Student: An aspartate lends its negative charge to a loop beside a hydrophobic patch on our target, Rho guanine nucleotide exchange factor 17-like.

The target sequence: MVAVGGKLWCGCQNRIVILKTSTLLQEHTFLVGQDSHRSVTCLVTSSVGIWVTLQGSAQVRLYHPASYDQLAEVDVTPPVHKMLA

The starting antibody Fv: VH: DVQLQESGPSLVKPSQTLSLTCSVTGDSISDDYWSWIRKFPGNRLEYMGFVYLLGITNYNPSLKSRISITRDTSKNQYYLDLNSVTTEDTATYYCANLITGYWGQGTLVTVSA VL: DIVLTQSPATLSVTPGNSVSLSCRASQSFEDTLHWYQQKSHESPRLLIKYAKELMSGIPSRFSGSGSGTDFTLSINSVETEDFGMYFCQQRFSTSKTFGGGTKLEIK

The two are predicted to dock like this:
């Protein structure tokens, strides 16, 4: 999990759960990809948002830190290890 | 208050490039992603794409060979270039910030010989 | 790519009656669906975000429901100012697709 802007971003299965750090209550949840068998493996903060990876997926996804909109989807192929942004 | 205003030609000939400017006042464009959307005759909306921080862009796949969205933070403007237009590109073009929900008034662009 | 199918294409209603507008997604994405209203000669206005969250300043006669693939915008007791176009939009993917729209018109 990572802390961003007063929120905790927690990977749970193929979802991100957003908790408010001040209350620890769940504020929002959203799906990452459409395959429920692929769990979130990495969350990395950057100057442009949060990068998210799924188990066994060659795609890295960028999410806006406040709106949670998906802003990019980048293929990482083949067997280049994930590079931090 | 944030305001967005589209500007550019209202008439473009087929095969030319459609170029529009969105001027933003009341907020800096450097921190958000900024979109272009168009409405065709018959009231269908099409999301065209956005420009974001560090020049990150995303374009509608149906347009990706013809579209470019750029920004100039010093002028607080962002731009749409759509190449090789046809009469099917006739639409009302909107600039918008989807996070805040602010849209421009829209500008009708007609593609006609 | 995610396709949003709105139905009906046109809905004629007498003011005072209630209506429901449908948006169906080709892929499930829980609640990353937003509703817009566009009146004649105006820009689209965001009514509802995340399927159910009414935006500030929007009358309480508007409500949203649904999750997954089937979403509904409801208007309780339609007023004359409500006539116009209604669009759904998904923001689950980067394509941020709009539905085809429903025209709400006076009967």

Tutor: That is D69. Each chain is numbered sequentially; HC and LC mark the antibody's heavy and light chains, and unlabelled residues are the target's. Every structure and binding effect here is computed, not measured.

Student: With the start as the reference, what about HC Y33D and HC Y52P? The first tyrosine contacts H64 and L71 and hydrogen-bonds to D69; the second contacts V48, H64 and L71 and bonds to V48's backbone.

Tutor: This variant is expected to be a much weaker binder, with no reliable placement. Losing both rings probably uncovers L71, and the new carboxylate may repel D69.

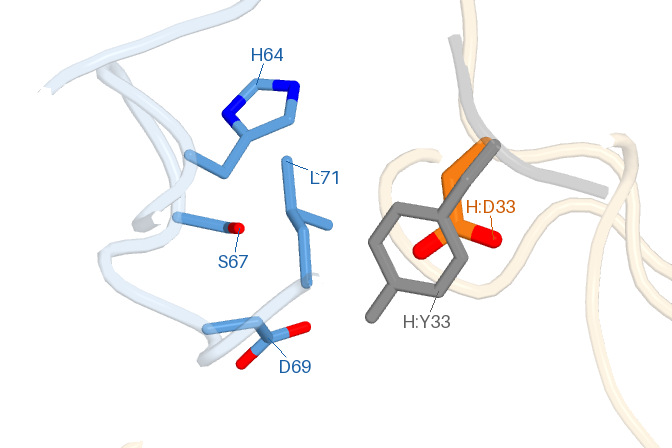
HC Y33D near H64, S67, D69 and L71, with the old side chain gray, the new orange and the target blue. Here and below, any dashes link polar atoms that lie close in one sampled model; a bond that most other predictions lack is treated as absent in the text.

Student: LC D31M and LC S93T? The aspartate grazes H28 and T29, the serine Q70.

Tutor: Predicted binding is about unchanged. Methionine finds no lasting contact and threonine still grazes Q70, so both seem peripheral.

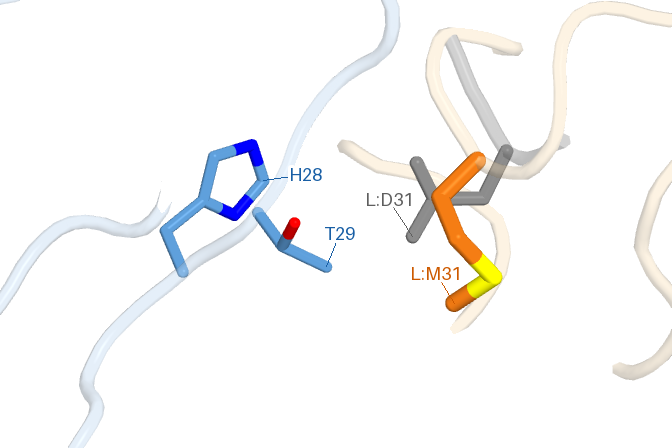
LC D31M beside H28 and T29.

Student: HC I56P and HC I99L replace isoleucines lying against V48 and against H64 and S67, respectively.

Tutor: Expect a weaker binder. Proline meets A72, leucine shifts to A66 and S67, and HC L54 leaves V48. Thinner hydrophobic cover on V48 may be the cost.

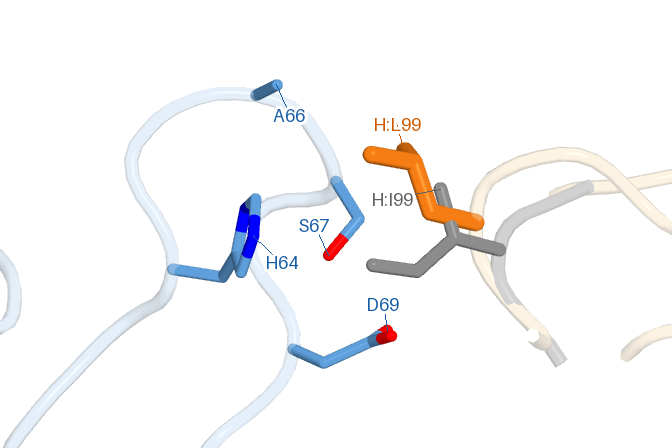
HC I99L with H64, A66, S67 and D69.

Student: What of HC Y33M, LC R91T and LC F92Y? Besides that tyrosine, they replace an arginine salt-bridged to D69 and a phenylalanine against L31, G33 and Q34.

Tutor: The expected result is a weaker binder. Methionine and threonine only brush the target, and the new tyrosine keeps just L31. LC K96 gains a salt bridge to D69, apparently too little compensation.

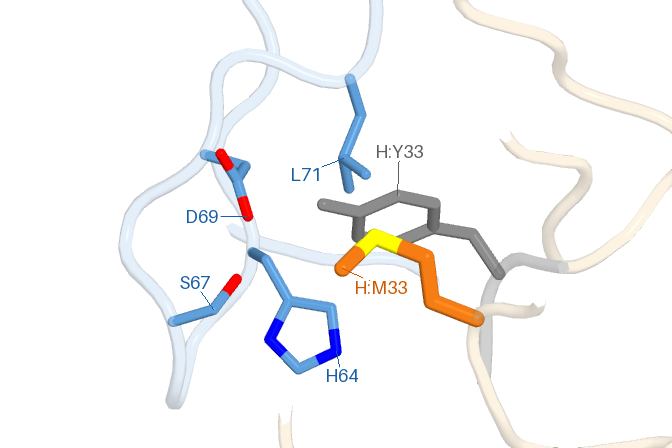
HC Y33M with H64, S67, D69 and L71.

Student: And HC I99A, LC T32K and LC K96H? The isoleucine contacts H64 and S67, the threonine nothing steadily, and the lysine bonds to Q70's backbone.

Tutor: This is expected to be a stronger binder and becomes the reference. LC K32 reaches F30 and Y68, bonding to Y68's backbone. Histidine keeps the Q70 bond, while alanine makes little contact. The lysine's reach plausibly helps, though no substitution is isolated.

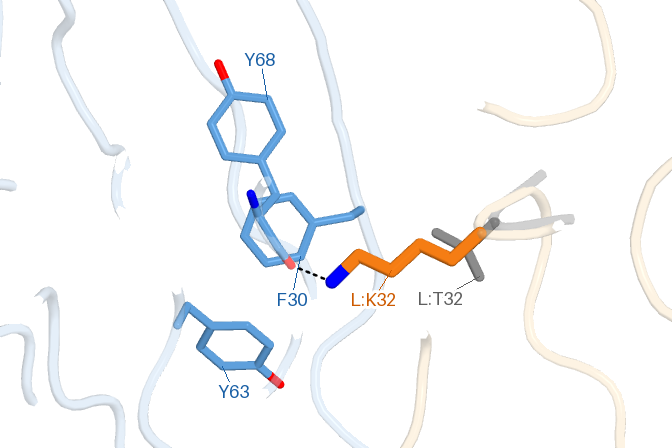
LC T32K with F30, Y63 and Y68.

Student: LC Y50N with LC R91D? The tyrosine rests on H28 and bonds to S67's backbone; the arginine pairs with D69.

Tutor: A much weaker binder is expected, with no dependable docking. Aspartate probably repels D69, and asparagine may be too short to bridge H28 and S67.

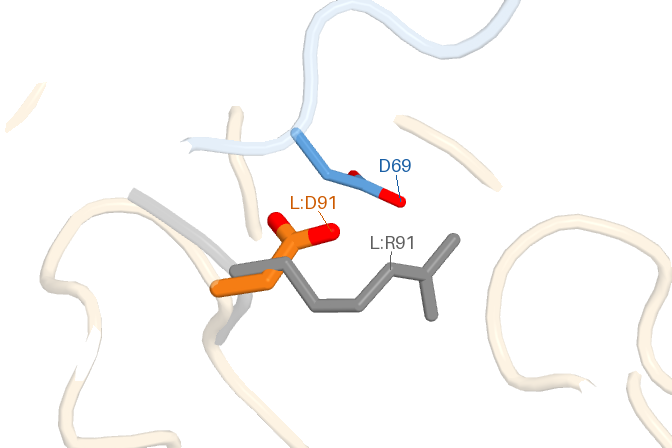
LC R91D near D69, overlaid on the reference's pose.

Student: HC D31H replaces a residue skimming H64, and LC F92Y adds a hydroxyl to the ring on L31, G33 and Q34.

Tutor: The prediction hardly moves, so the reference stays. Histidine has no stable partner. Tyrosine bonds to Q34 and V32's backbone, but LC Q27 loses Q34, perhaps an even trade.

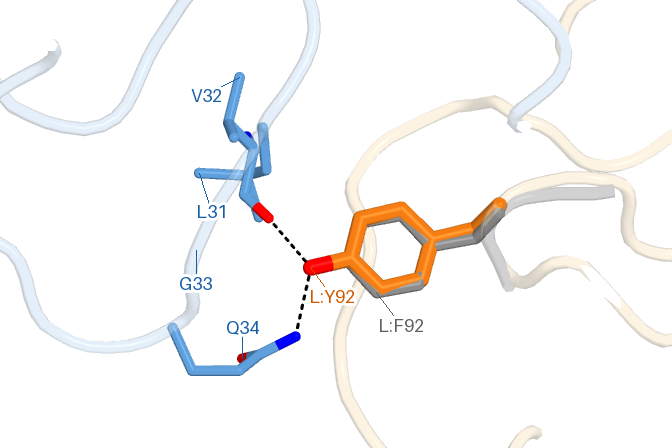
LC F92Y with L31, V32, G33 and Q34.

Student: What about HC F50S and LC F92R, replacing the rings on L71 and around L31?

Tutor: Together they are expected to give a much weaker binder. Serine loses touch, and arginine only bonds to V32's backbone. Polar side chains probably cover these leucines poorly.

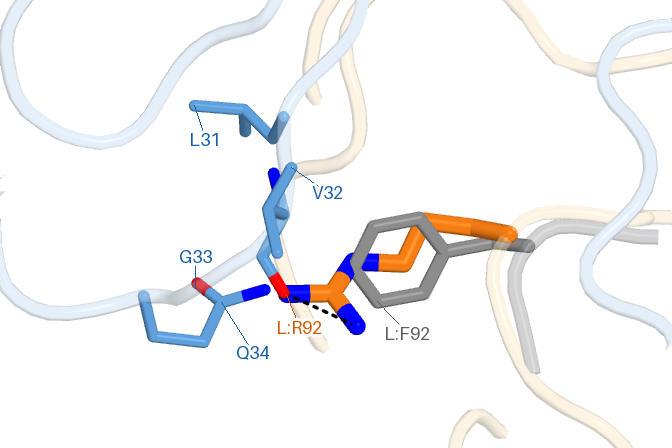
LC F92R with L31, V32, G33 and Q34.

Student: LC R91G, LC F92Y and LC S93H? These positions hold the D69 salt bridge, the ring on L31 and a light touch on Q70.

Tutor: It is expected to bind about as well as the reference, which stays. Glycine scarcely meets D69, tyrosine again bonds to V32 and Q34, and histidine brushes Q70 and E73. The salt bridge therefore seems dispensable in this combination.

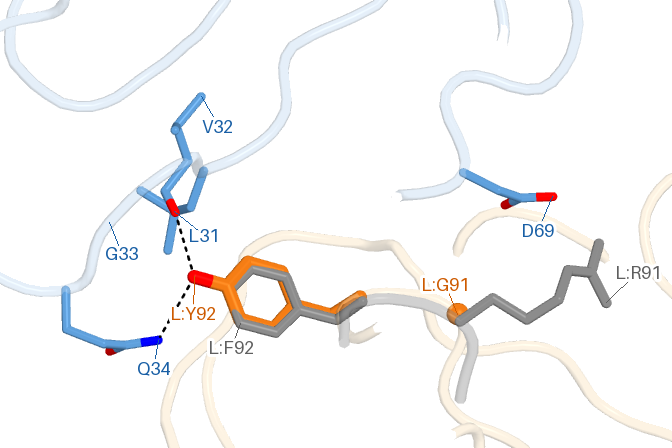
LC F92Y and LC R91G with L31, V32, G33, Q34 and D69.

Student: HC D31E and LC S28T? The aspartate skims H64; the serine's backbone bonds to Q34.

Tutor: No real change is predicted. Glutamate finds no steady partner, and threonine keeps the bond, which presumably needs no particular side chain.

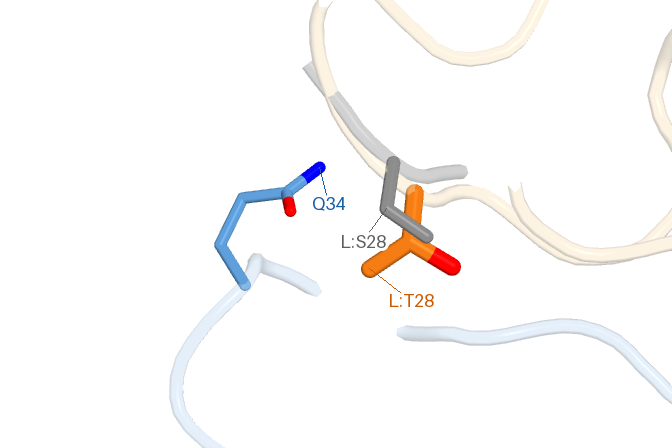
LC S28T beside Q34.

Student: HC D32G and HC Y33L replace an aspartate bonded to H64 and the tyrosine spanning H64, D69 and L71.

Tutor: That pair should make a weaker binder, by prediction. Glycine loses contact, leucine retains only L71, and hydrogen bonds to Q70 disappear. Leucine probably cannot match tyrosine's combination of ring and hydroxyl.

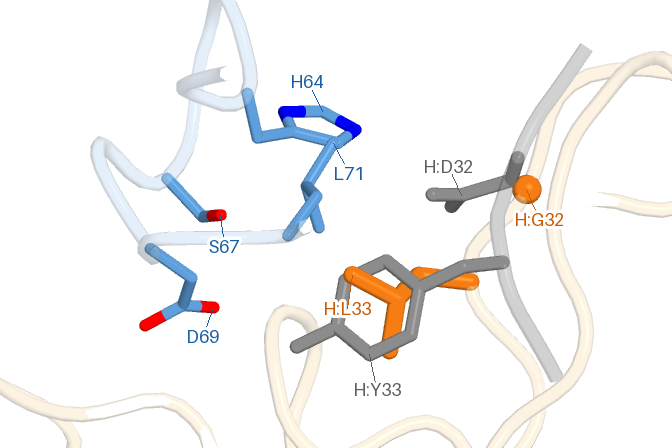
HC Y33L and HC D32G with H64, S67, D69 and L71.

Student: LC E30D with LC S93T? The glutamate salt-bridges R15 and touches L31; the serine grazes Q70.

Tutor: A stronger binder is expected, and it becomes the reference. Aspartate gives up R15 but contacts F30 and L31, bonding to L31's backbone, while LC K32 gains D69. Threonine still only grazes Q70, so the shorter acid's closer fit is the likelier cause.

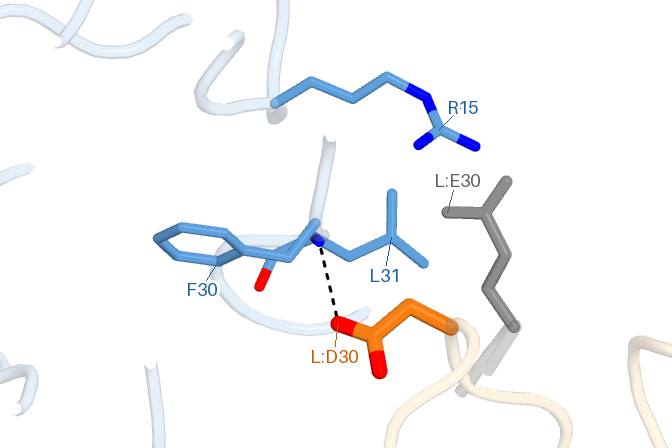
LC E30D with R15, F30 and L31.

Student: How about LC D30L, LC D31N and LC R91L? The aspartates bond to L31's backbone and H28, respectively, and the arginine to D69.

Tutor: We expect a much weaker binder. LC L30 touches R15, T29, F30 and L31 without that backbone bond, asparagine switches to T29's backbone, and LC L91 loses contact. LC K32 also loses packing on Y68 and D69. Added hydrophobic contact apparently cannot replace this polar network.

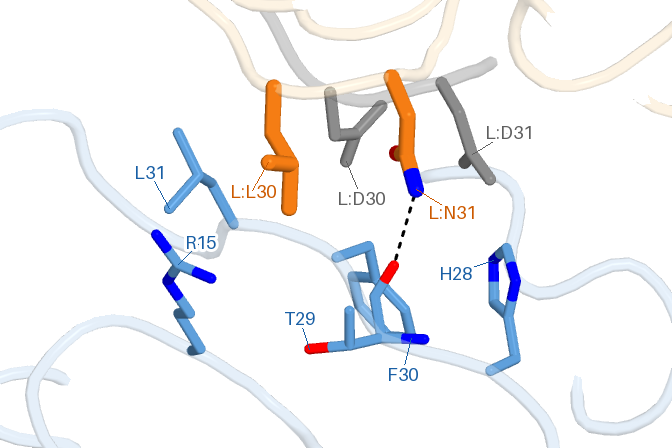
LC D30L and LC D31N with R15, H28, T29, F30 and L31.

Student: HC L53I and LC F92W? The leucine touches V48, the phenylalanine L31, G33 and Q34.

Tutor: This one is expected to be a weaker binder. Both keep their partners, and tryptophan adds a bond to L31's backbone. LC K32 loses D69, but the contacts don't clearly explain the decline.

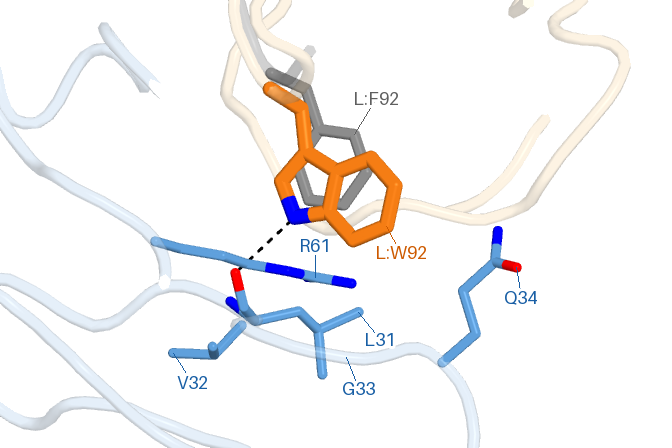
LC F92W with L31, V32, G33, Q34 and R61.

Student: Consider HC F50W, LC D30E and LC T94N. The phenylalanine covers L71, the aspartate meets F30 and L31, and the threonine touches L71 and bonds to Q70.

Tutor: Again, the expectation is a weaker binder. Tryptophan keeps L71, asparagine keeps Q70 but trades L71 for A72, and glutamate returns to R15. Losing the L31 backbone bond may contribute.

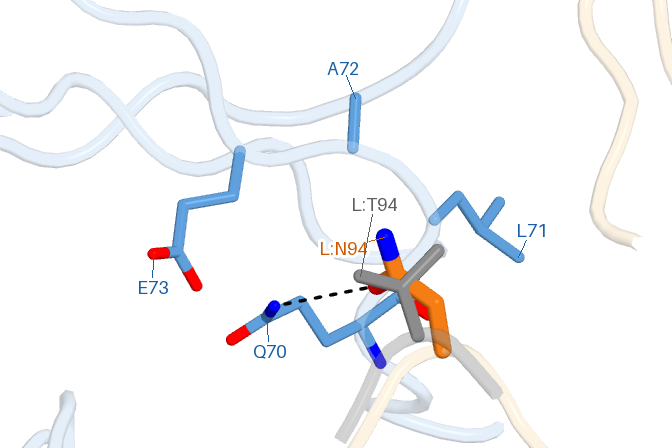
LC T94N with Q70, L71, A72 and E73.

Student: HC L53G and HC G101E? The leucine lies against V48; the glycine has no steady partner.

Tutor: The variant is expected to be a stronger binder and takes over as the reference. The new glycine hardly touches V48 and glutamate makes no stable contact, yet HC A99 gains H64 and LC R91 forms a backbone-to-backbone bond with Q70. The benefit may be indirect, through loop positioning.

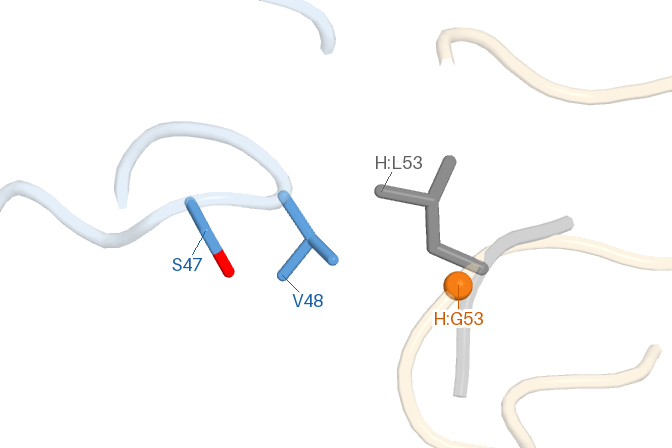
HC L53G beside S47 and V48.

Student: HC A99S and LC H96K? The alanine contacts H64, and the histidine bonds to Q70's backbone.

Tutor: Here a much weaker binder is expected. Both keep those contacts and lysine adds D69, but LC R91 and LC T94 lose their bonds to Q70. That may matter, though the drop is large for such modest changes.

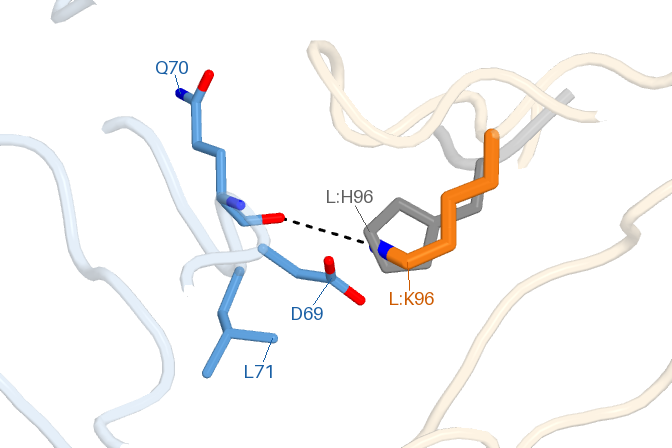
LC H96K with D69, Q70 and L71.

Student: HC L54D, HC A99D and LC R91I? The old residues meet V48, H64, and D69 plus Q70, respectively.

Tutor: It is expected to be a much weaker binder, with no convincing bound structure. Plausibly, one aspartate suits hydrophobic V48 poorly and the other brings negative charge near D69, just as the arginine is lost.

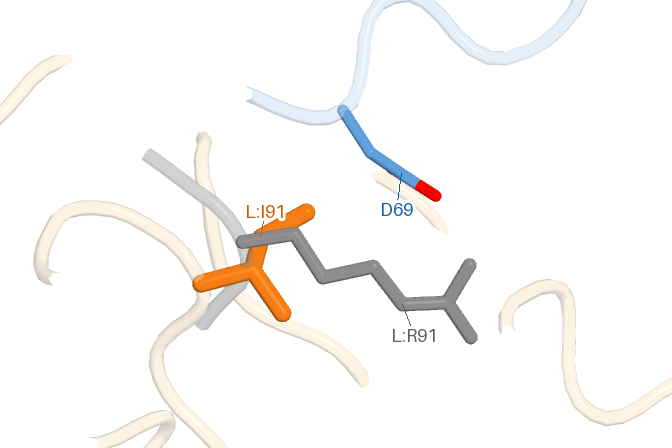
LC R91I near D69, overlaid on the reference's pose.

Student: Which design is best overall?

Tutor: The one carrying HC L53G, HC I99A, HC G101E, LC E30D, LC T32K, LC S93T and LC K96H. Its interface is confidently modelled, and it is expected to be a much stronger binder than the start.

Its sequences: VH: DVQLQESGPSLVKPSQTLSLTCSVTGDSISDDYWSWIRKFPGNRLEYMGFVYGLGITNYNPSLKSRISITRDTSKNQYYLDLNSVTTEDTATYYCANLATEYWGQGTLVTVSA VL: DIVLTQSPATLSVTPGNSVSLSCRASQSFDDKLHWYQQKSHESPRLLIKYAKELMSGIPSRFSGSGSGTDFTLSINSVETEDFGMYFCQQRFTTSHTFGGGTKLEIK

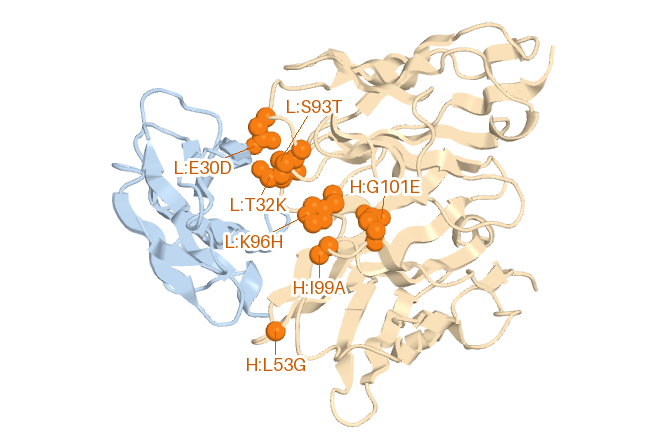
The final complex, target pale blue and binder pale orange, with side chains that differ from the start as orange spheres.

Student: So what does this target want?

Tutor: The predictions favor aromatic cover from HC Y33, HC F50 and HC Y52 around L71, hydrophobic HC L54 and HC I56 on V48, and phenylalanine or tyrosine at LC 92 against L31. They also favor hydrogen bonds to the target's backbone: LC D30 to L31, LC Y50 to S67, LC K32 to Y68 and LC H96 to Q70. Small residues suit HC 53 and HC 99, specifically glycine and alanine.

Facing D69, LC R91 fits, though glycine is tolerated in one combination. Avoid extra acids near D69, branched hydrophobic residues at LC 91, and polar replacements over the hydrophobic patches. Because the substitutions come in groups, each single-position preference remains an inference.